# Antibody Fv designs against a HicA family toxin

The target was a type II toxin-antitoxin system HicA family toxin from a Verrucomicrobiota bacterium.

Target sequence: MRTLPEISGNALVTCLCRHWDYHLIKQIGHHVRLETVNPRFQRLTIPVREKVTVELLMLILKSVAAHKRVEINQLLETL

Starting Fv, numbered sequentially along each chain: VH: EVQLQESGPSLVKPSQTLSLTCSVTGDSVTSNYWNWIRKFPGNKLEYMGYIDPLGDTSYNPSLESRISITRDTSKNQYYLQLNSVTTEDTATYFCARSILLRYLDYWGQGTTLTVSS VL: QAVVTQESALTTSPGETVTLTCRSSTGAFSLFYTVNWVQEKPDHLFTGLIGGTTNRIPGVPARFSGSLIGDKAALTITGAQTEDEAIYFCALSYNGVFVFGGGTKLTVL

Backbone model:
């Protein structure tokens, strides 16, 4: 089992925007919509009121890694 | 290489519905954000709303009760509908592309609409 | 409700550096609140210059740059040219819409 960091939704949003070319579009209730066009259009929805559960964090990281064609460890290094 | 062109009536009567078309070449209406913006007499710009790559829309709250933005992917066009117009809707209407609401890069030439009896 | 404020007019001369500013009532610009700069020339000719506060749109001359100065966004024209005489709008990207400033008329004499 891989050990994932405890991270807030806001910290995850900041990481993805600062390091992985995602951009904030708007907040919808307790969620933030992020989008990227690199390499193609992708939309993510990230909860921002509280810490992201380990399950949700892994789902998001897997989706980002597949889309950006990188390994999950590369994402983890920027959190 | 991306070009946008507005078309529609130049005169509409009060209480009618304004309908405008934006024809797009050099990009797909499913690939980016497609915006409507208007410029009033007196040179003030008002953002009206967009349709996004997934077909979702977002509108200026001041217009939300009257506005609809749609698209036709087979014609590569998107549309503005503004209901119940008054003389205060007299403006030049522009379509414009944006990438992720961050790069408002290509604009149409604008089409002037007068609302008058 | 966001209000975006710009200088109403500025005058410069060919070859000089001029800076236009843009301020938002929502506070400092951030990852969520970015700025576009657009240029309007006569006959409603609008073109984008800067997006994401600092990023020059492809094809825009290198003399145009975007930056932050304190709590303001800035458009700097380094070595202004006579064809740069235009109206410049900033547009704040704010929670799913754009909010435009009133525009700055730049005169190049």
């Amino acid at each position: 089992m891989r050990t994932l960091p405890e991270i807030s939704g806001n910290a995850l949003v900041t990481c993805l925007c600062r390091h992985w070319d995602y951009h904030l579009i708007k907040q919808i209730g307790h969620h933030v919509r992020l989008e990227t066009v690199n390499p193609r259009f992708q939309r993510l929805t990230i909860p921002v009121r509280e810490k992201v559960t380990v399950e949700l964090l892994m789902l998001i990281l897997k989706s980002v890694a597949a889309h950006k064609r990188v390994e999950i460890n590369q994402l983890l290094e920027t959190l | 290489e991306v070009q946008l062109q507005e078309s529609g009536p130049s005169l509409v009567k009060p209480s009618q519905t304004l309908s405008l078309t934006c024809s797009v070449t050099g990009d797909s209406v499913t690939s980016n954000y497609w915006n409507w913006i208007r410029k009033f007499p007196g040179n003030k710009l008002e953002y009206m709303g967009y349709i996004d790559p997934l077909g979702d829309t977002s509108y200026n709250p001041s217009l939300e009760s009257r506005i609809s933005i749609t698209r036709d992917t087979s014609k590569n066009q998107y549309y503005l509908q503004l209901n119940s117009v008054t003389t205060e809707d007299t403006a030049t209407y522009f379509c414009a592309r944006s990438i992720l609401l961050r790069y408002l890069d290509y604009w149409g030439q604008g089409t002037t609409l007068t609302v008058s009896s | 409700q966001a209000v975006v404020t710009q200088e109403s007019a500025l005058t410069t001369s060919p070859g000089e550096t001029v800076t236009l500013t843009c301020r938002s009532s929502t506070g400092a610009f951030s990852l969520f609140y970015t700025v576009n700069w657009v240029q309007e020339k006569p006959d409603h000719l609008f073109t984008g210059l800067i997006g994401g506060t600092t990023n020059r749109i492809p094809g825009v001359p290198a003399r145009f740059s975007g930056s932050l100065i304190g709590d303001k966004a800035a458009l700097t024209i380094t070595g202004a040219q006579t064809e740069d005489e235009a109206i410049y709008f900033c547009a704040l990207s704010y929670n799913g819409v754009f909010v435009f400033g009133g525009g700055t008329k730049l005169t190049v004499l």

Nothing here was measured; every structure and every effect on binding is a prediction.

## CDR-L1 and the surrounding loops

The first mutant combined light S30G and L31I. Light Ser30 had no lasting target contact, while light Leu31 rested against target Cys17. The pair seemed not to matter for predicted binding, and the starting design remained the incumbent. Gly30 stayed clear and Ile31 only grazed target Thr14, Cys17 and Arg18, suggesting that the packing on Cys17 contributed little.

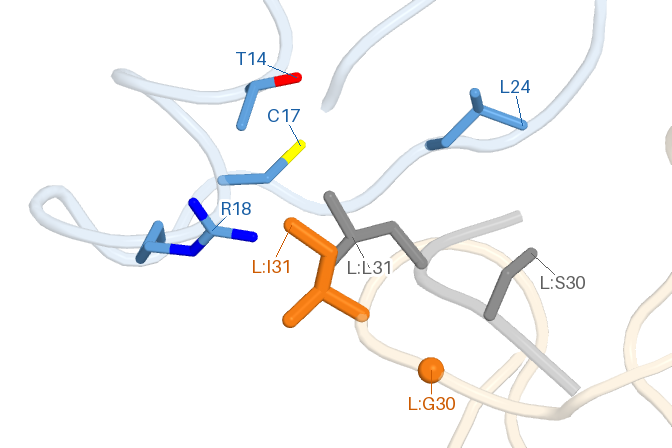
Light S30G and L31I near target Thr14, Cys17, Arg18 and Leu24, with old side chains in gray, new ones in orange and target residues in blue. In every panel, a dashed line is a polar contact in that particular model; some don't hold up in repeat predictions, and the text doesn't count them.

Heavy Y33L and L54P replaced a tyrosine that hydrogen-bonded to target Glu35 and a leucine lying against target Phe41 and Arg43. Predicted affinity was maintained, and the incumbent stayed. Leu33 lost touch with the target, while Pro54 kept only Phe41. Heavy Leu100 now reached Phe41 too, perhaps offsetting the losses.

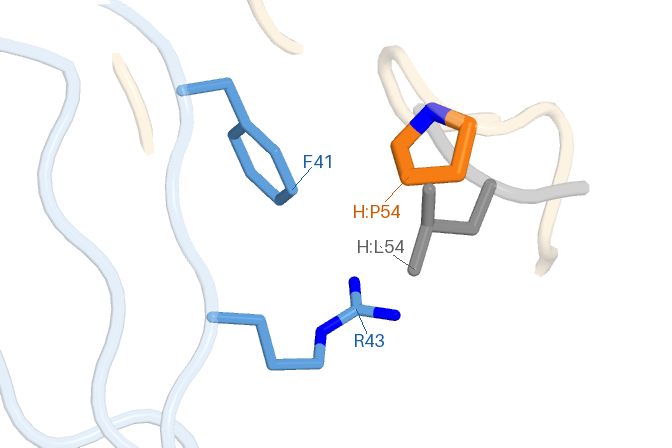
Heavy L54P beside target Phe41 and Arg43.

Heavy D56E lengthened an acid salt-bridged to target Arg43, and light L31N replaced the leucine on target Cys17. This mutant was computed to be on par with the incumbent and was not kept. Glu56 bridged both target Arg33 and Arg43, while Asn31 merely brushed target Leu24. Either acid apparently suited this basic patch.

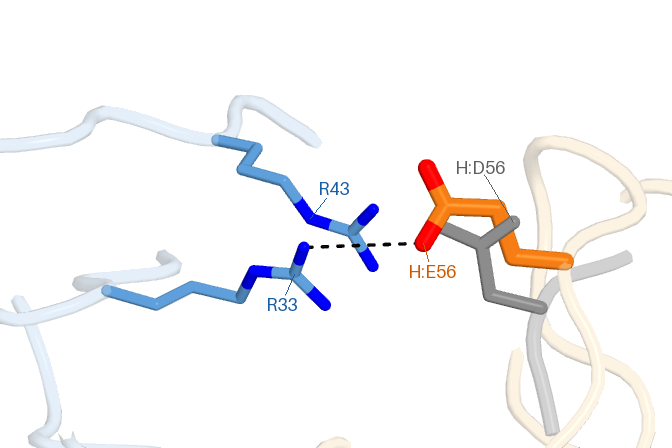
Heavy D56E with target Arg33 and Arg43.

Light F32Y and N95I altered a ring packed against target Leu24 and an asparagine skimming target Ile25, Lys26 and Gln27. Binding was expected to decrease sharply. Tyr32 still met Leu24, and Ile95 grazed only Ile25. The contacts did not explain so large a loss, though a hydroxyl in a nonpolar spot or removal of the polar amide could have been costly.

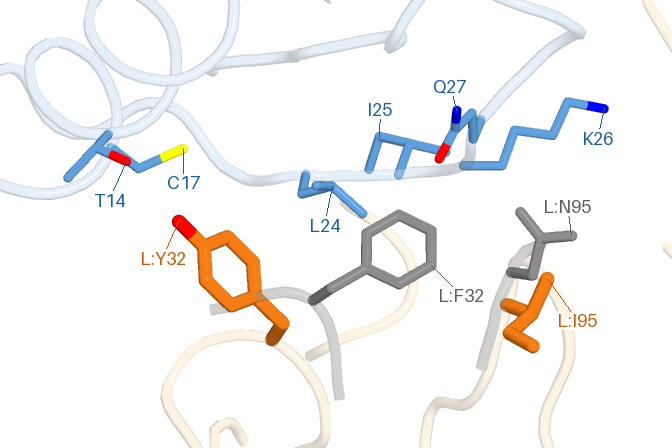
Light F32Y and N95I among target Cys17, Leu24, Ile25, Lys26 and Gln27.

## CDR-H3 against the target's strands and loop

Heavy Y50D and L100F changed a tyrosine lightly touching target Ile25 and Lys26 and a leucine seated on target His23, Glu35 and Val37. Relative to the incumbent, predicted binding deteriorated severely. The mutant could not be placed reliably on the target, so neither its contacts nor the responsible mutation could be identified.

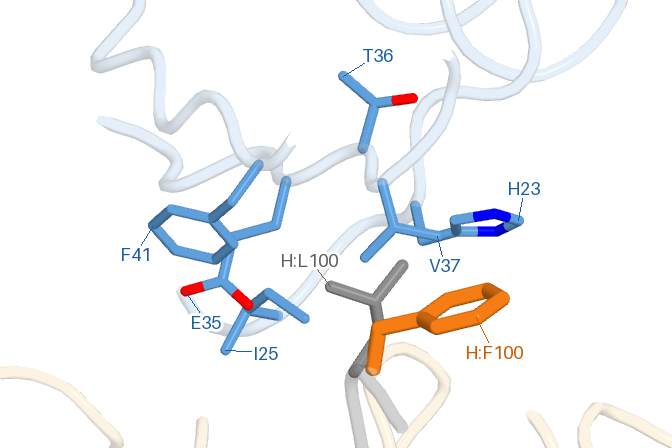
Heavy L100F near target His23, Glu35, Val37 and Phe41.

Heavy I99V and L100Y changed the two CDR-H3 residues resting on target Val37. The target was predicted to be bound worse than by the incumbent. The shorter Val99 lost its contact. Tyr100 kept the leucine's partners, added target Thr36 and hydrogen-bonded to the Val37 backbone. Those additions may not have repaid the lost packing, or the ring may have fitted less comfortably.

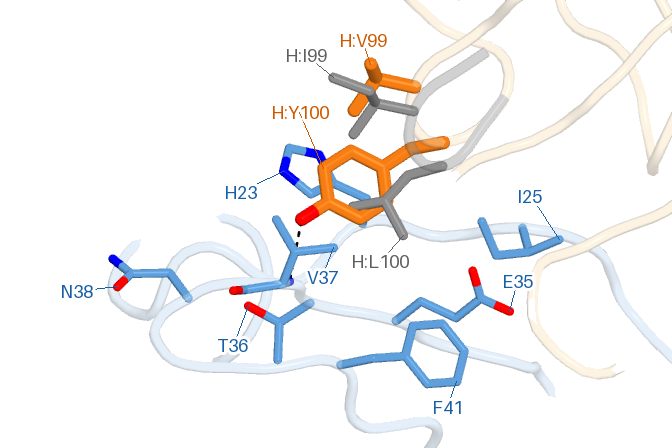
Heavy I99V and L100Y with target His23, Glu35, Thr36 and Val37.

Heavy S58Q extended a serine just within reach of target Lys26, while heavy L100A trimmed the leucine on target His23, Glu35 and Val37. The pair seemed to hurt predicted binding. Gln58 hydrogen-bonded to Lys26, but Ala100 retained only His23. The lost nonpolar coverage plausibly outweighed the new bond.

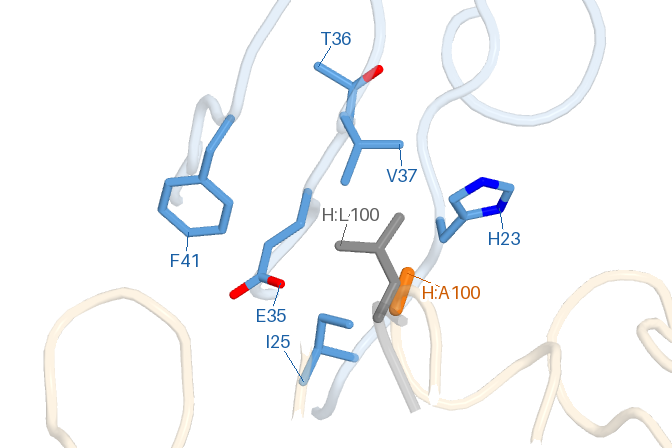
Heavy L100A facing target His23, Glu35 and Val37.

Heavy P53V and L101W replaced a proline against target Phe41 and a leucine grazing target Ile25. Modelled affinity decreased. Val53 still met Phe41, and Trp101 spread over target His23, Leu24 and Ile25, hydrogen-bonding to the Leu24 backbone. However, heavy Ile99 came off target Val37. The bulky indole may have displaced CDR-H3, or losing proline may have loosened CDR-H2.

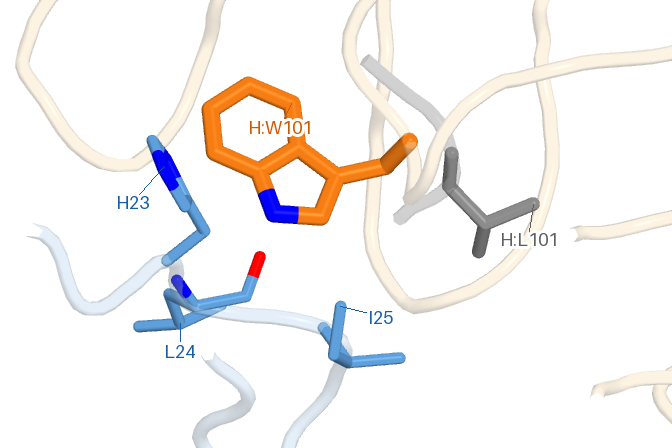
Heavy L101W alongside target His23, Leu24 and Ile25.

## CDR-H2 and its neighbors

Heavy S58D changed the serine near target Lys26, and light T34V changed a residue with no stable target contact. The mutant was computed to bind more tightly and became the incumbent. Asp58 formed a salt bridge with Lys26, heavy Tyr50 hydrogen-bonded to the same lysine, and heavy Leu100 gained target Phe41. Val34 remained out of contact, while light Leu31 left target Cys17 and light Gly96 lost its backbone bond to target Ile25. Charge pairing was a plausible source of the gain, although neither mutation was tested alone.

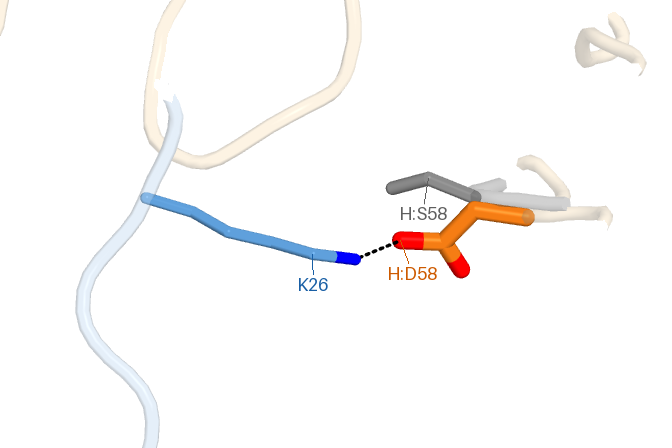
Heavy S58D beside target Lys26.

Heavy G55A and Y103I altered two residues that made no persistent contact with the target. Binding was expected to increase, and this mutant became the incumbent. Neither new side chain engaged the target, but heavy Asp56 gained a salt bridge to target Arg33 and light Leu31 returned to target Cys17. Heavy Asp52 also moved back near the like-charged target Glu35. The benefit was presumably indirect, perhaps through loop shape.

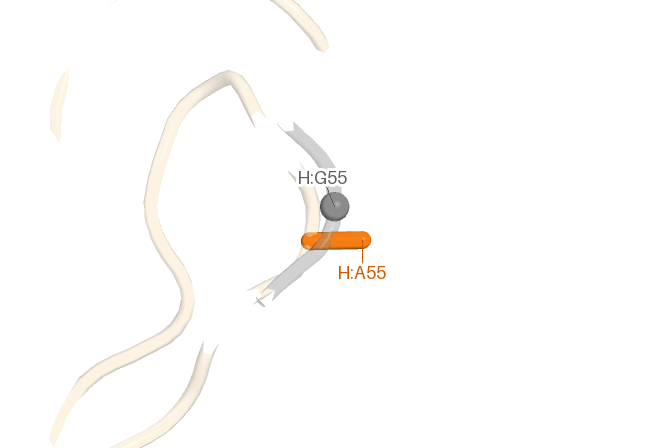
Heavy G55A, with no target residue close enough to be drawn.

Heavy L54I and L101V replaced the leucine on target Phe41 and Arg43 and the one grazing target Ile25. Predicted binding deteriorated greatly. Both new residues kept their predecessors' contacts, although heavy Asp56 lost its bridge to target Arg33. That hardly explained the size of the drop. Both side chains branch next to the backbone, which could have strained their loops.

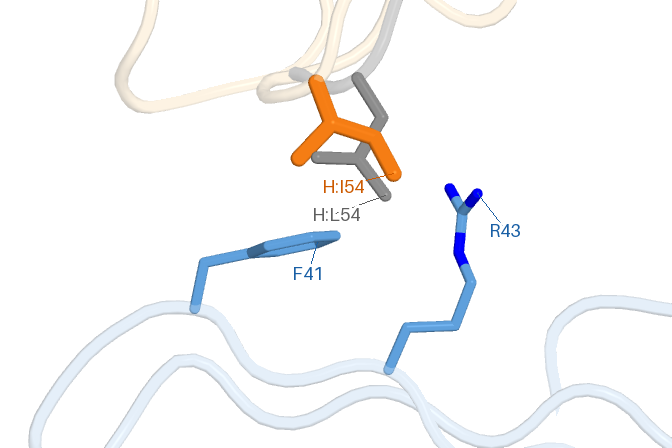
Heavy L54I against target Phe41 and Arg43.

Heavy Y33L and Y50F changed the tyrosine bonded to target Glu35 and the tyrosine now skimming target Lys26 and Arg33. The target was predicted to be bound far worse, and no dependable binding position emerged. Because Y33L had been tolerated earlier, suspicion fell on the missing Tyr50 hydroxyl, although the partner mutation and background differed.

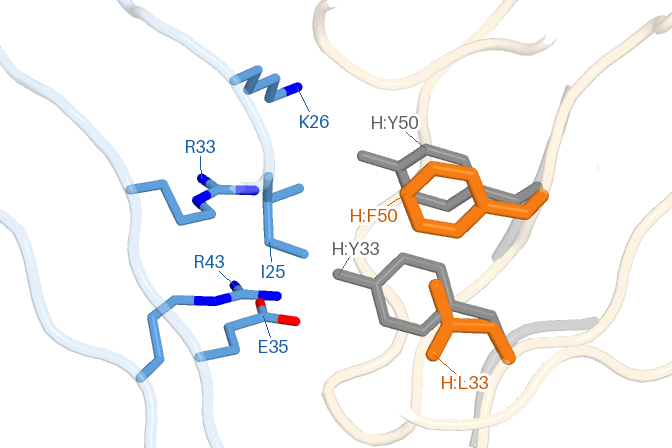
Heavy Y33L and Y50F laid onto the earlier design's pose, near target Lys26, Arg33, Glu35 and Arg43.

## CDR-H3 and its flanks

Heavy L101M and light L31I replaced the leucine grazing target Ile25 and the one now against target Cys17 and Arg18. The pair seemed to help predicted binding, and the mutant became the incumbent. Met101 packed firmly on Ile25, while Ile31 kept only Arg18. Unbranched, flexible methionine may have reached Ile25 without tryptophan's bulk or valine's constraint. L31I had appeared in a neutral mutant before, which pointed toward methionine without isolating it.

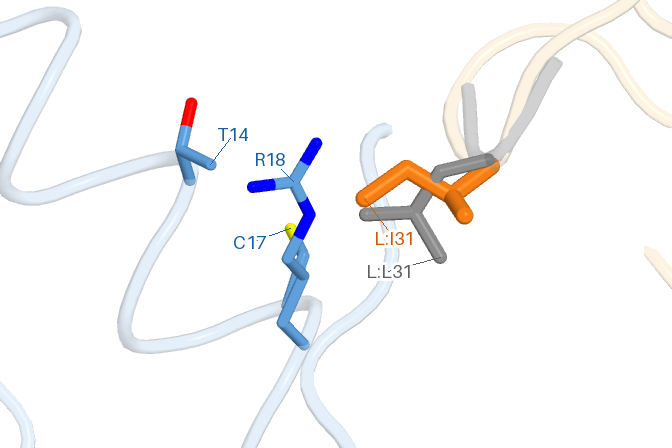
Light L31I near target Thr14, Cys17 and Arg18.

Heavy L100R changed a leucine now covering target His23, Glu35, Thr36, Val37 and Phe41, and light I31W enlarged the residue on target Arg18. Modelled affinity decreased steeply. Arg100 touched only target His23 and Ile25, and Trp31 lay on target Leu24. Heavy Ile99 and Met101 lost their packing, and heavy Arg102 its bond to His23. New polar contacts from heavy Tyr33, Tyr50 and Asp52 apparently could not compensate for a dislodged CDR-H3.

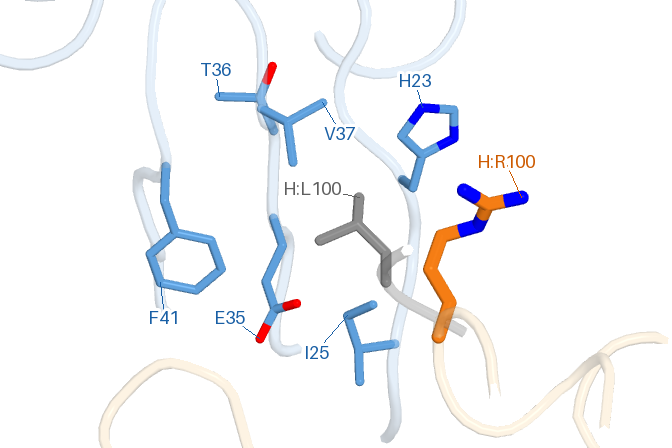
Heavy L100R near target His23, Ile25, Glu35, Val37 and Phe41.

Heavy D56S removed the acid paired with target Arg43, while heavy L100D put a charge in place of that same broadly packed leucine. The mutant was computed to bind much more loosely. Ser56 held no contact, and Asp100 kept only target His23, with a hydrogen bond. The lost salt bridge, the lost packing and an acid near target Glu35 could all have contributed.

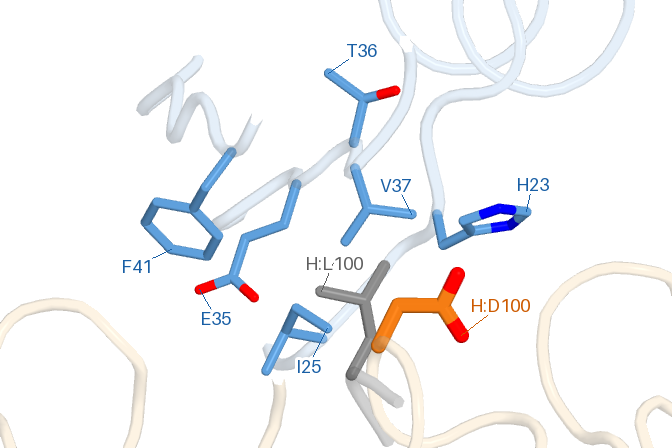
Heavy L100D with target His23, Glu35, Val37 and Phe41.

Heavy Y50F and R102I replaced the tyrosine brushing target Ile25, Lys26 and Arg33 and the arginine hydrogen-bonded to target His23. Binding was expected to fall far below the incumbent's. The Fv shifted, with Ile102 landing on target Glu35, Thr36 and Val37 and Phe50 grazing only Arg33. Heavy Tyr33 and Pro53 lost their packing on target Glu35 and Phe41, respectively. Either original polar group may have helped orient the antibody.

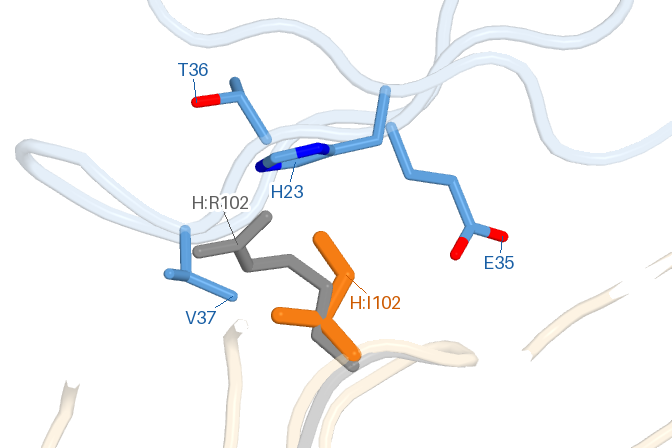
Heavy R102I with target His23, Glu35, Thr36 and Val37, showing the old binder laid onto the new pose.

## The whole interface

The best design carried heavy G55A, S58D, L101M and Y103I with light L31I and T34V. It was predicted to bind far better than the starting Fv, with a confidently modelled interface.

Final sequence: VH: EVQLQESGPSLVKPSQTLSLTCSVTGDSVTSNYWNWIRKFPGNKLEYMGYIDPLADTDYNPSLESRISITRDTSKNQYYLQLNSVTTEDTATYFCARSILMRILDYWGQGTTLTVSS VL: QAVVTQESALTTSPGETVTLTCRSSTGAFSIFYVVNWVQEKPDHLFTGLIGGTTNRIPGVPARFSGSLIGDKAALTITGAQTEDEAIYFCALSYNGVFVFGGGTKLTVL

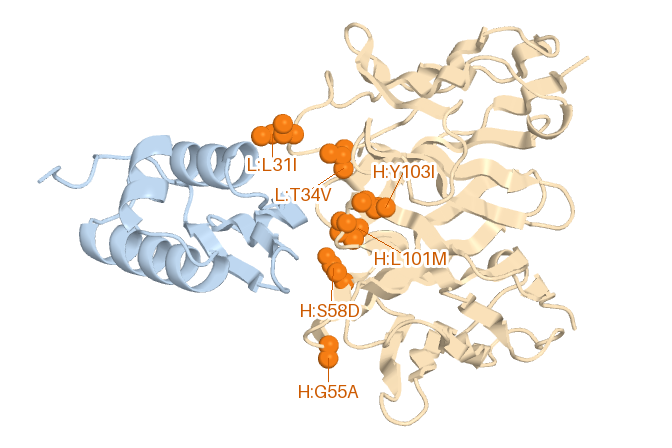
The final complex, with the target in pale blue, the binder in pale orange and side chains that differ from the start as orange spheres.

The predictions favored an aliphatic CDR-H3 surface, with heavy Ile99 on target Val37, heavy Leu100 spanning target His23 to Phe41, and heavy Met101 on target Ile25. Around it they favored heavy Arg102 bonded to target His23, and acids at heavy 56 and 58 facing target Arg43 and Lys26. Heavy Pro53 and Leu54 covered target Phe41, light Phe32 supplied a nonpolar ring for target Val13, Cys17 and Leu24, and light Asn95 a hydrogen bond to the target Gln27 backbone. Light 31 and the bond from heavy Tyr33 to target Glu35 appeared more negotiable.

Since all mutations came in pairs, the cautions remained inferences. The predictions argued against aromatic, tiny or charged residues at heavy 100, tryptophan or valine at heavy 101, and any replacement of heavy Tyr50, despite its slight contacts. Extra contacts brought no predicted gain when existing CDR-H3 packing was lost.